# A minibinder interface on 6-carboxy-5,6,7,8-tetrahydropterin synthase

The target is 6-carboxy-5,6,7,8-tetrahydropterin synthase from Alphaproteobacteria.

Target sequence: MLETFVEFTFEAAHKIPPFSGIHGHTFRAVVHLTGERDPVFGWTHNLYEVEEVIASTKKLLDNRYLNEIEGLEVPSLENVAEWLWNRLEPQISGLDRISLSRGFDGAQEGCVYSGHRVRNAA

Starting binder, 85 residues: MAEERGGFTRLATADPELVRLVERVIEDAGGVEFDRDRPDPYSRRYALEADGRVFIVLIDHSPDPAEVYAASEEDAEALVRIARR

Backbone model:
Amino acid sequence: MLETFVEFTFEAAHKIPPFSGIHGHTFRAVVHLTGERDPVFGWTHNLYEVEEVIASTKKLLDNRYLNEIEGLEVPSLENVAEWLWNRLEPQISGLDRISLSRGFDGAQEGCVYSGHRVRNAA
Amino acid sequence: MAEERGGFTRLATADPELVRLVERVIEDAGGVEFDRDRPDPYSRRYALEADGRVFIVLIDHSPDPAEVYAASEEDAEALVRIARR
Repeated sequence: MLETFVEFTFEAAHKIPPFSGIHGHTFRAVVHLTGERDPVFGWTHNLYEVEEVIASTKKLLDNRYLNEIEGLEVPSLENVAEWLWNRLEPQISGLDRISLSRGFDGAQEGCVYSGHRVRNAA
Repeated sequence: MAEERGGFTRLATADPELVRLVERVIEDAGGVEFDRDRPDPYSRRYALEADGRVFIVLIDHSPDPAEVYAASEEDAEALVRIARR
């Protein structure tokens, strides 16, 4: 059993009243995968296909006001990480966890969401 | 045109003053520049509230004249209307 990962970033605006007004940040997401090596190709996943799914998912978040997106009306790190899990899990086998981070006041803050649910139908 | 600049739509270029007018809208609305991990000195990105909506606006100064983008065609049209008032 091997772990592999793919990282992507997106730029998004959000707010969480009354604690913040509207802000824009870079978010950094790491998609963590588990699997066993294919005996012919030696890889656990065809990363070209995984990256294509990730690119489609990124387009839903990149340059968006997250609060307008269904399921992200309260766009905490935890909720965005879970949203990413729910979006990616049906499309990517062996999804182990999502790490999501962003900058805040000179520091980096993050959430790791591991999922623990039965796979949703398409 | 949502795909050309990471999902942005370019605002109409028929108005040579459009960049200046949009910059004024951003300033008047108290718009906030994104806090990006890797800022681009030629391409600046803002979030603002105007007319009960949130706009994400990109101003790309790398071409001459500069180009202005919004997050969707609908947002681009609305922003042009606001800028011309």

The site on the target includes strand residues Glu11 to Ala13, His23 to Thr26 and Arg28, loop residues Ile22 and Asp62 to Tyr65, and Glu68 in a helix. All structures and binding outcomes here are computed predictions, with no affinity measurements behind them.

Each variant is made from and compared with the template, the best design so far. Residues belong to the binder unless identified as the target's.

## The rim near target Tyr65 and the loop beside target Gly24

The variant with Glu3Leu and Val54Trp is predicted to bind worse. Loop position 3 makes no lasting contact with either side chain. On the second strand, Trp54 keeps valine's contacts with target Ile22 and Tyr65 and also reaches target Glu68. The indole may be too bulky here, though its effect is not isolated.

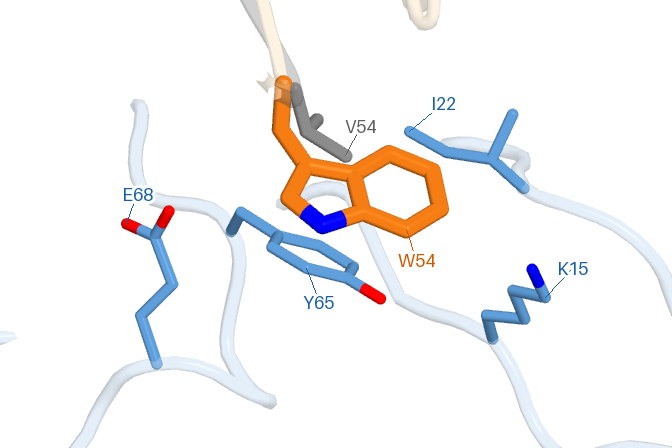
Val54Trp, with the old side chain gray, the new one orange, and target Lys15, Ile22, Tyr65 and Glu68 blue. Throughout, dashed lines are the polar contacts of just the one model drawn; the description keeps to bonds found in a majority of the models.

Gly6Leu with Asp35Asn leaves predicted binding about the same. Both lie in loops. Leu6 gains a backbone hydrogen bond to target Asn63, and Asn35 extends its backbone pairing from target Gly24 to include Thr26, while Ala47 loses target Ile22. The added bonds bring no net benefit, and the template stays.

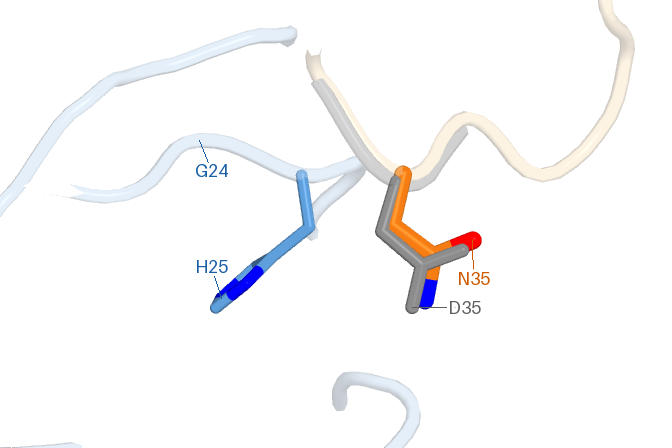
Asp35Asn beside target Gly24 and His25.

Together, Phe34Ile and Ile56Leu are predicted to be harmless, without improving on the template. The Phe34 ring covers target Glu11, Ala12, Ala13 and Gly24, whereas the smaller isoleucine meets target Gly24 and His25. On the second strand, Leu56 retains target Ala13, Asn63 and Arg64 and adds Tyr65. Both positions seem to allow some change of hydrophobic shape.

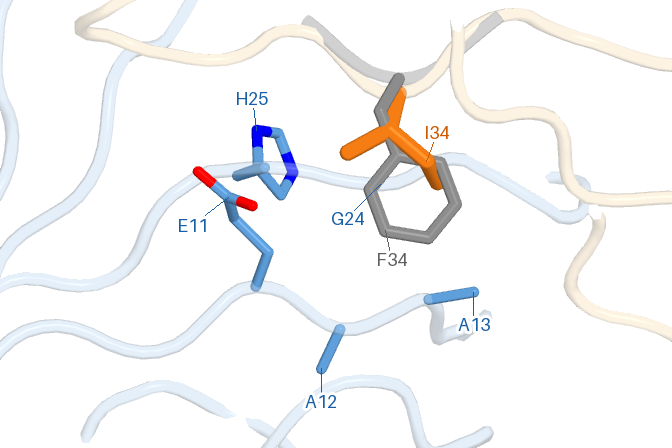
Phe34Ile near target Glu11 to Ala13, Gly24 and His25.

## Side chains around target Ala13 and Asn63

Predicted binding is much weaker with Phe8Tyr and Ala47Tyr. In the template, loop residue Phe8 rests against target Asn63, and Ala47 on the first strand meets target Ile22. The variant cannot be placed reliably on the target, so contacts cannot distinguish a problem with the hydroxyl at 8 from crowding at 47.

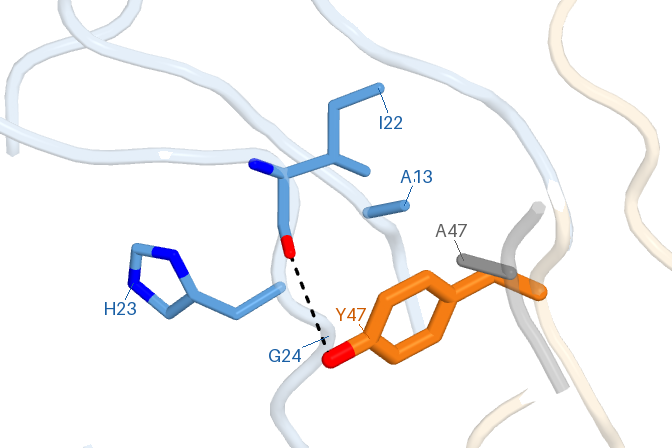
Ala47Tyr near target Ala13, Ile22, His23 and Gly24.

Glu3Gln with Phe34Ile is expected to bind about as well as the template, which is kept. Position 3 still has no stable partner, and Ile34 touches target Glu11, Gly24 and His25. The salt bridge to target Glu11 passes from Arg36 to Arg45. Again, an aromatic ring at 34 appears dispensable.

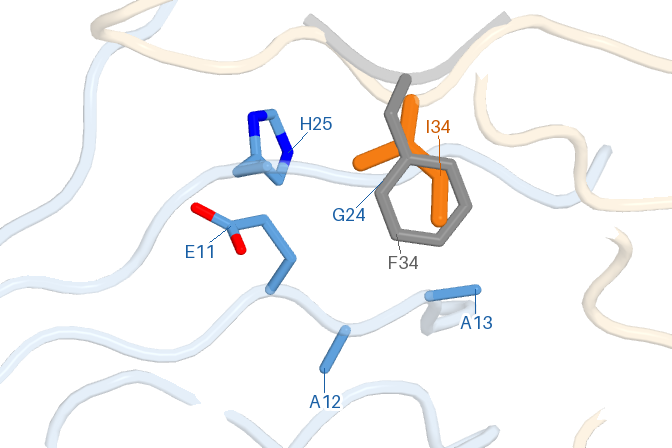
Phe34Ile with target Glu11, Ala12, Ala13, Gly24 and His25.

Combining Phe8Tyr with Phe34Leu is predicted to impair binding severely. No dependable arrangement emerges to show what replaces the two phenylalanines' contacts. Since position 34 tolerates isoleucine and both large losses so far share Tyr8, suspicion falls on the tyrosine, though leucine may contribute.

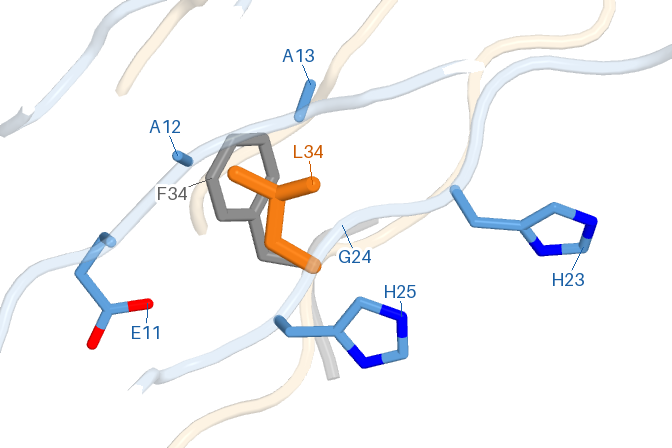
Phe34Leu beside target Glu11 to Ala13 and His23 to His25.

The Phe8Arg and Asp35Glu variant is predicted to bind better and becomes the template. Arg8 only grazes target Asn63, where phenylalanine packed. Glu35 pairs its backbone with target Thr26 as well as Gly24, and Arg45 gains a salt bridge to target Glu11. Both additions also occur in earlier variants that bring no gain, so the contacts do not fully explain this one.

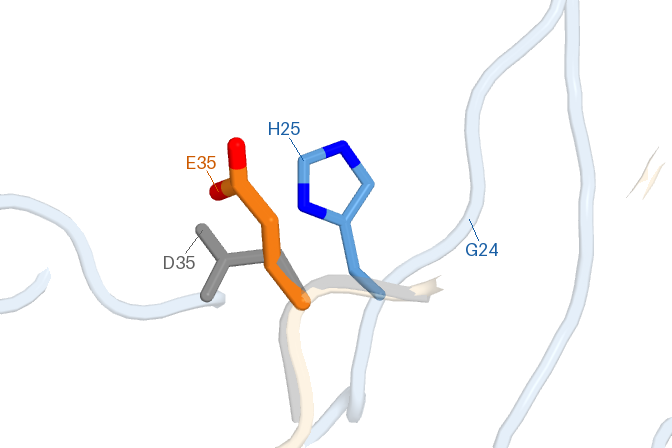
Asp35Glu next to target Gly24 and His25.

## The binder strands facing target Glu11 and Ile22

Arg45Lys with Ala47Val is predicted to improve binding, and both substitutions join the template. On the first strand, Lys45 preserves arginine's salt bridge to target Glu11 and hydrogen bond to target Asn63. Val47 reaches target Ala13 and His23 in addition to Ile22. Its branched side chain plausibly fills space that alanine leaves empty, but the credit belongs to the pair.

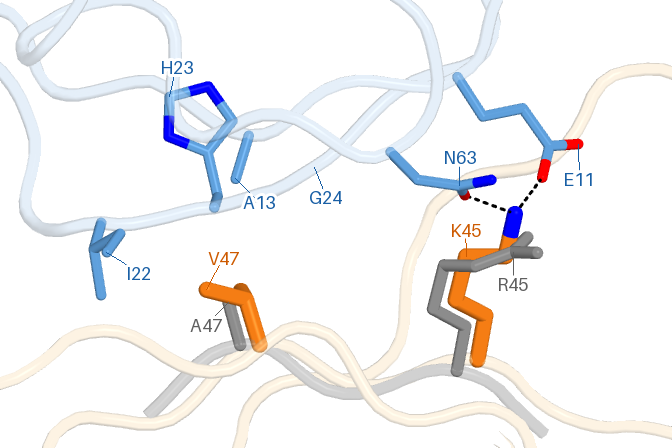
Ala47Val and Arg45Lys among target Glu11, Ala13, Ile22, His23, Gly24 and Asn63.

With Arg8Tyr and Lys45Arg, the design is expected to be a far weaker binder. Tyr8 adds a hydrogen bond to its position's packing against target Asn63, while position 45 loses its own bond to that residue. Arg36 also lets go of target Glu11. Tyrosine may disturb this polar network, which would fit the earlier Tyr8 variants.

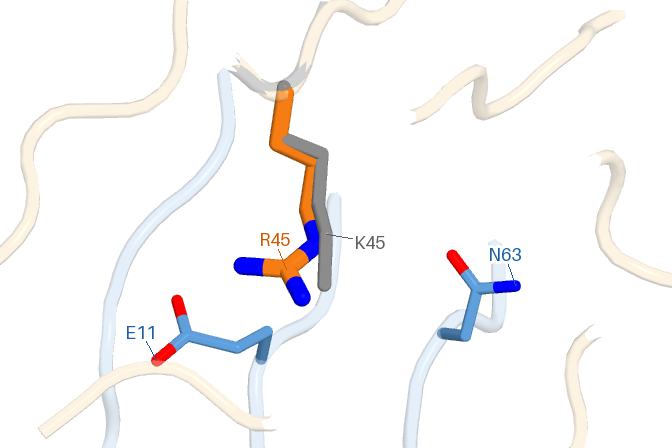
Lys45Arg with target Glu11 and Asn63.

Lys45Asn with Ile56Tyr is predicted to be very harmful. The modelled complex is too uncertain to read new contacts from. Chemically, a short, neutral asparagine cannot replace lysine's salt bridge to target Glu11, and tyrosine may overfill the space Ile56 occupies against target Ala13, Asn63 and Arg64.

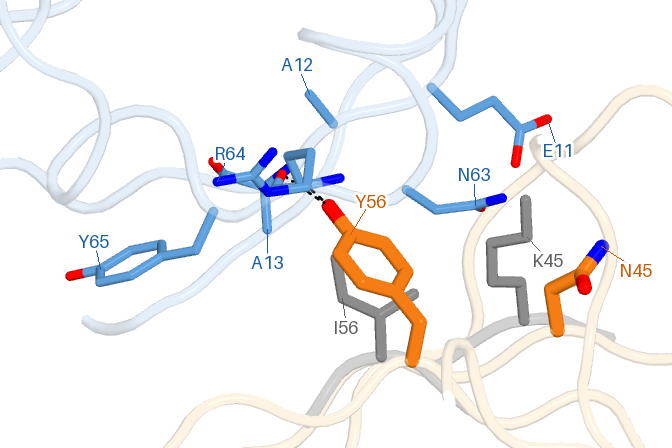
Ile56Tyr and Lys45Asn near target Glu11 to Ala13 and Asn63 to Tyr65.

## The binder loop along target Gly24 to Arg28

Predicted binding is weaker after Arg36Met and Asp37Thr. Met36 still lies against target Glu11, and Thr37 keeps the packing and backbone hydrogen bond with target Thr26. However, the neutral side chains give up salt bridges to target Glu11 and Arg28, respectively. Lost charge pairing is a plausible cause, though the bridges need not matter equally.

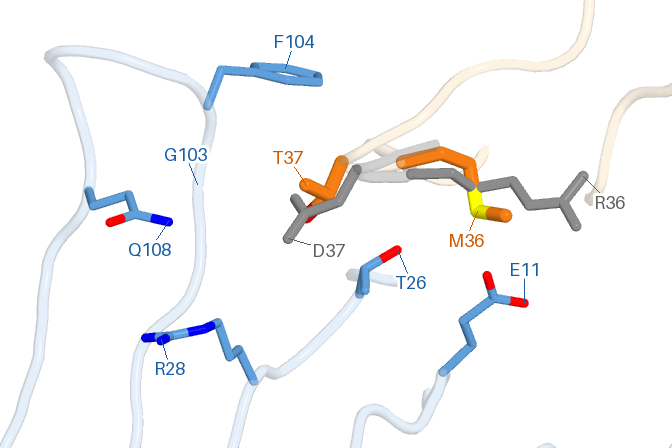
Asp37Thr and Arg36Met with target Glu11, Thr26, Arg28, Gly103, Phe104 and Gln108.

The pair Asp37Asn and Val54Phe is predicted to bind worse. Asn37 holds target Thr26 but trades the bridge to target Arg28 for a hydrogen bond to the backbone of target Gly103. Phe54 meets the same target residues as valine, Ile22 and Tyr65. As with tryptophan, a large ring may suit that spot poorly.

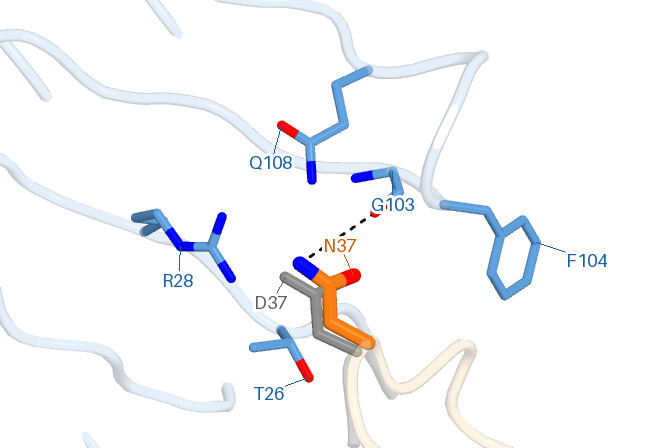
Asp37Asn near target Thr26, Arg28, Gly103, Phe104 and Gln108.

Arg8Val plus Phe34Met is predicted to impair binding. Val8 touches target Asn63, as Arg8 does in this template. Met34 keeps most of the ring's neighbours but loses target Ala13. Isoleucine loses that contact too without a predicted penalty, so the contacts leave the cause unclear.

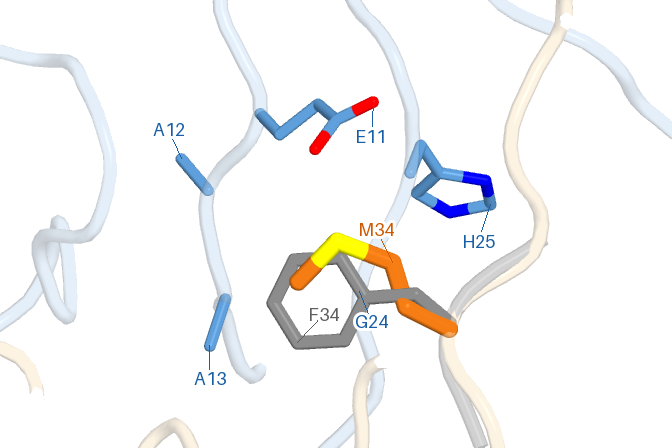
Phe34Met beside target Glu11 to Ala13, Gly24 and His25.

Asp37Ser and Ser43Ala are predicted to be harmless together and are not carried forward. Position 43, on the first strand, has no persistent contact before or after. Ser37 loses the bridge to target Arg28 but keeps the packing and backbone bond with target Thr26. That bridge therefore looks dispensable, which points tentatively to Met36 and Phe54 in the earlier losses.

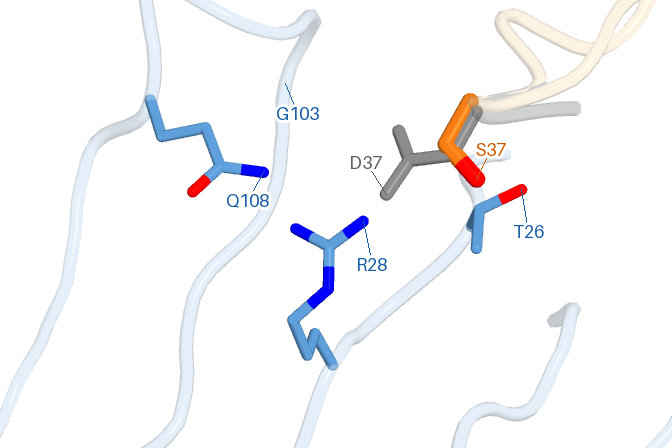
Asp37Ser with target Thr26, Arg28, Gly103 and Gln108.

## The binder strands and their flanking loops

The variant carrying Lys45Ser and Ala71Thr is expected to be a weaker binder. Ser45 scarcely reaches target Glu11 and loses lysine's bond to target Asn63. In a loop, Thr71 turns a marginal contact with target Asn63 into packing and a hydrogen bond to its backbone, while Arg8 picks up both of lysine's polar partners. These replacements apparently do not compensate.

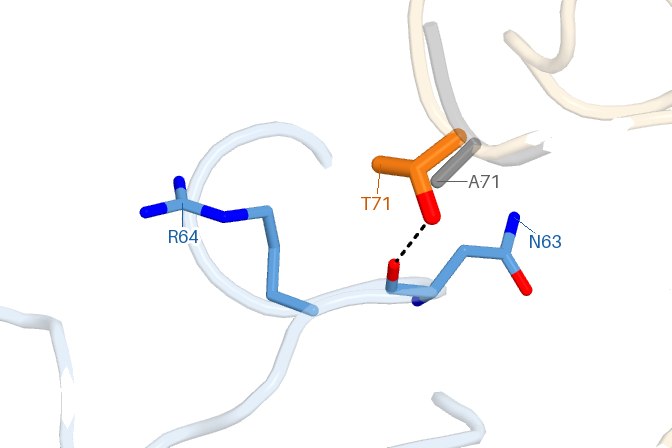
Ala71Thr next to target Asn63 and Arg64.

Val32Ala with Lys45Arg is predicted to be harmful. Loop residue Val32 brushes target Ile22 and His23, and alanine brushes only the former. Arg45 makes the same polar links as lysine. A thinner hydrophobic edge or a preference for lysine's shape could be responsible, but the contacts do not settle it.

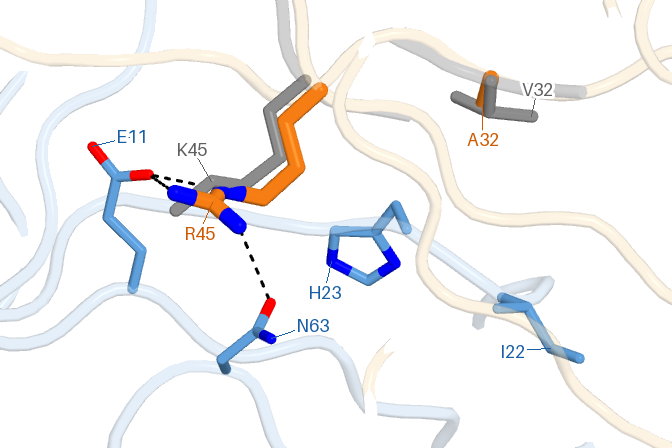
Lys45Arg and Val32Ala near target Glu11, Ile22, His23 and Asn63.

With Val54Asp and Ile56Val, predicted binding is far weaker. Asp54 remains against target Ile22 and Tyr65, placing a carboxylate on a largely nonpolar patch close to the like charge of target Glu68. The shorter Val56 keeps target Asn63 but loses Ala13 and Arg64. Repulsion and reduced packing may both contribute.

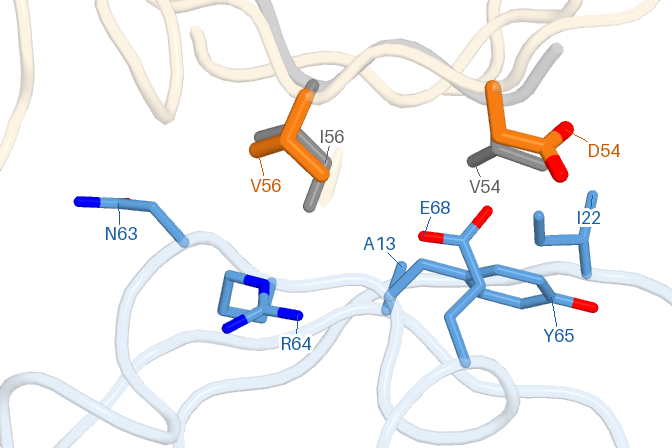
Ile56Val and Val54Asp among target Ala13, Ile22, Asn63 to Tyr65 and Glu68.

Arg8Lys with Glu35Tyr leaves predicted binding essentially unchanged, and the template stands. Lys8 makes lighter contact with target Asn63 than arginine does. Tyr35 adds packing against target Gly103 and preserves the backbone bonds to target Gly24 and Thr26. Working through the backbone probably explains why position 35 accepts such different side chains.

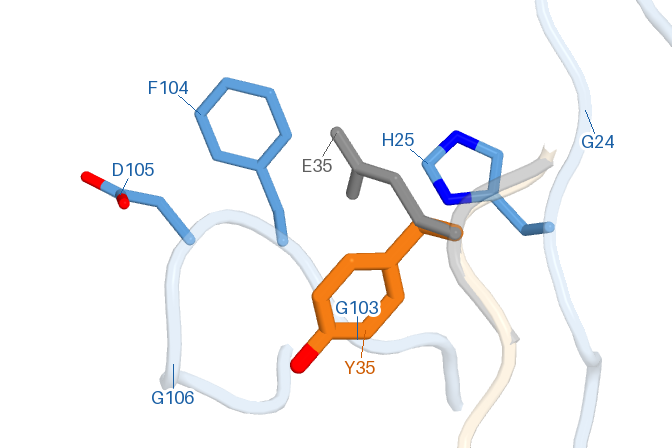
Glu35Tyr beside target Gly24, His25 and Gly103 to Gly106.

## The whole interface

The best design carries Phe8Arg, Asp35Glu, Arg45Lys and Ala47Val. It is predicted to bind far better than the starting binder, and its interface is modelled with confidence.

Final sequence: MAEERGGRTRLATADPELVRLVERVIEDAGGVEFERDRPDPYSRKYVLEADGRVFIVLIDHSPDPAEVYAASEEDAEALVRIARR

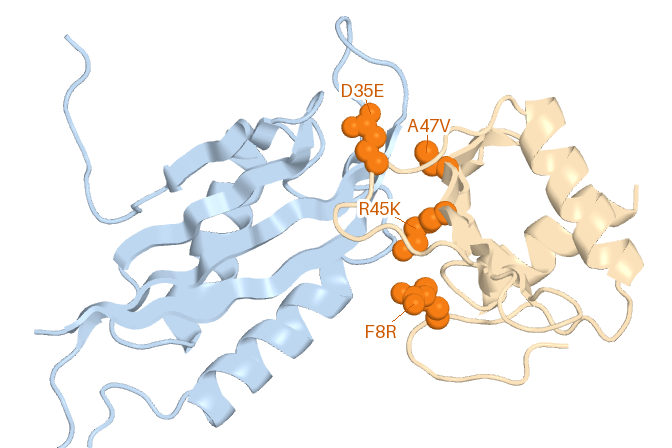
The final complex, with the target pale blue, the binder pale orange and side chains that differ from the start as orange spheres.

Because the substitutions come in pairs, preferences at single positions are inferences. On the binder's strands, the predictions favor lysine at 45, linking target Glu11 and Asn63, and medium-sized aliphatic side chains over target Ala13, Ile22 and Tyr65: Val47, Val54, and isoleucine or leucine at 56.

In the loops, they favor phenylalanine or isoleucine at 34, a positive Arg36 beside target Glu11, and arginine or lysine at 8. Positions 35 and 37 supply backbone hydrogen bonds along target Gly24 and Thr26. Position 35 accepts varied side chains, and 37 accepts aspartate or serine.

The predictions disfavor designs with tyrosine at 8, 47 or 56, a short neutral residue at 45, or an aromatic ring at 54. They also strongly disfavor an acid at 54, near target Glu68, combined with a shortened side chain at 56.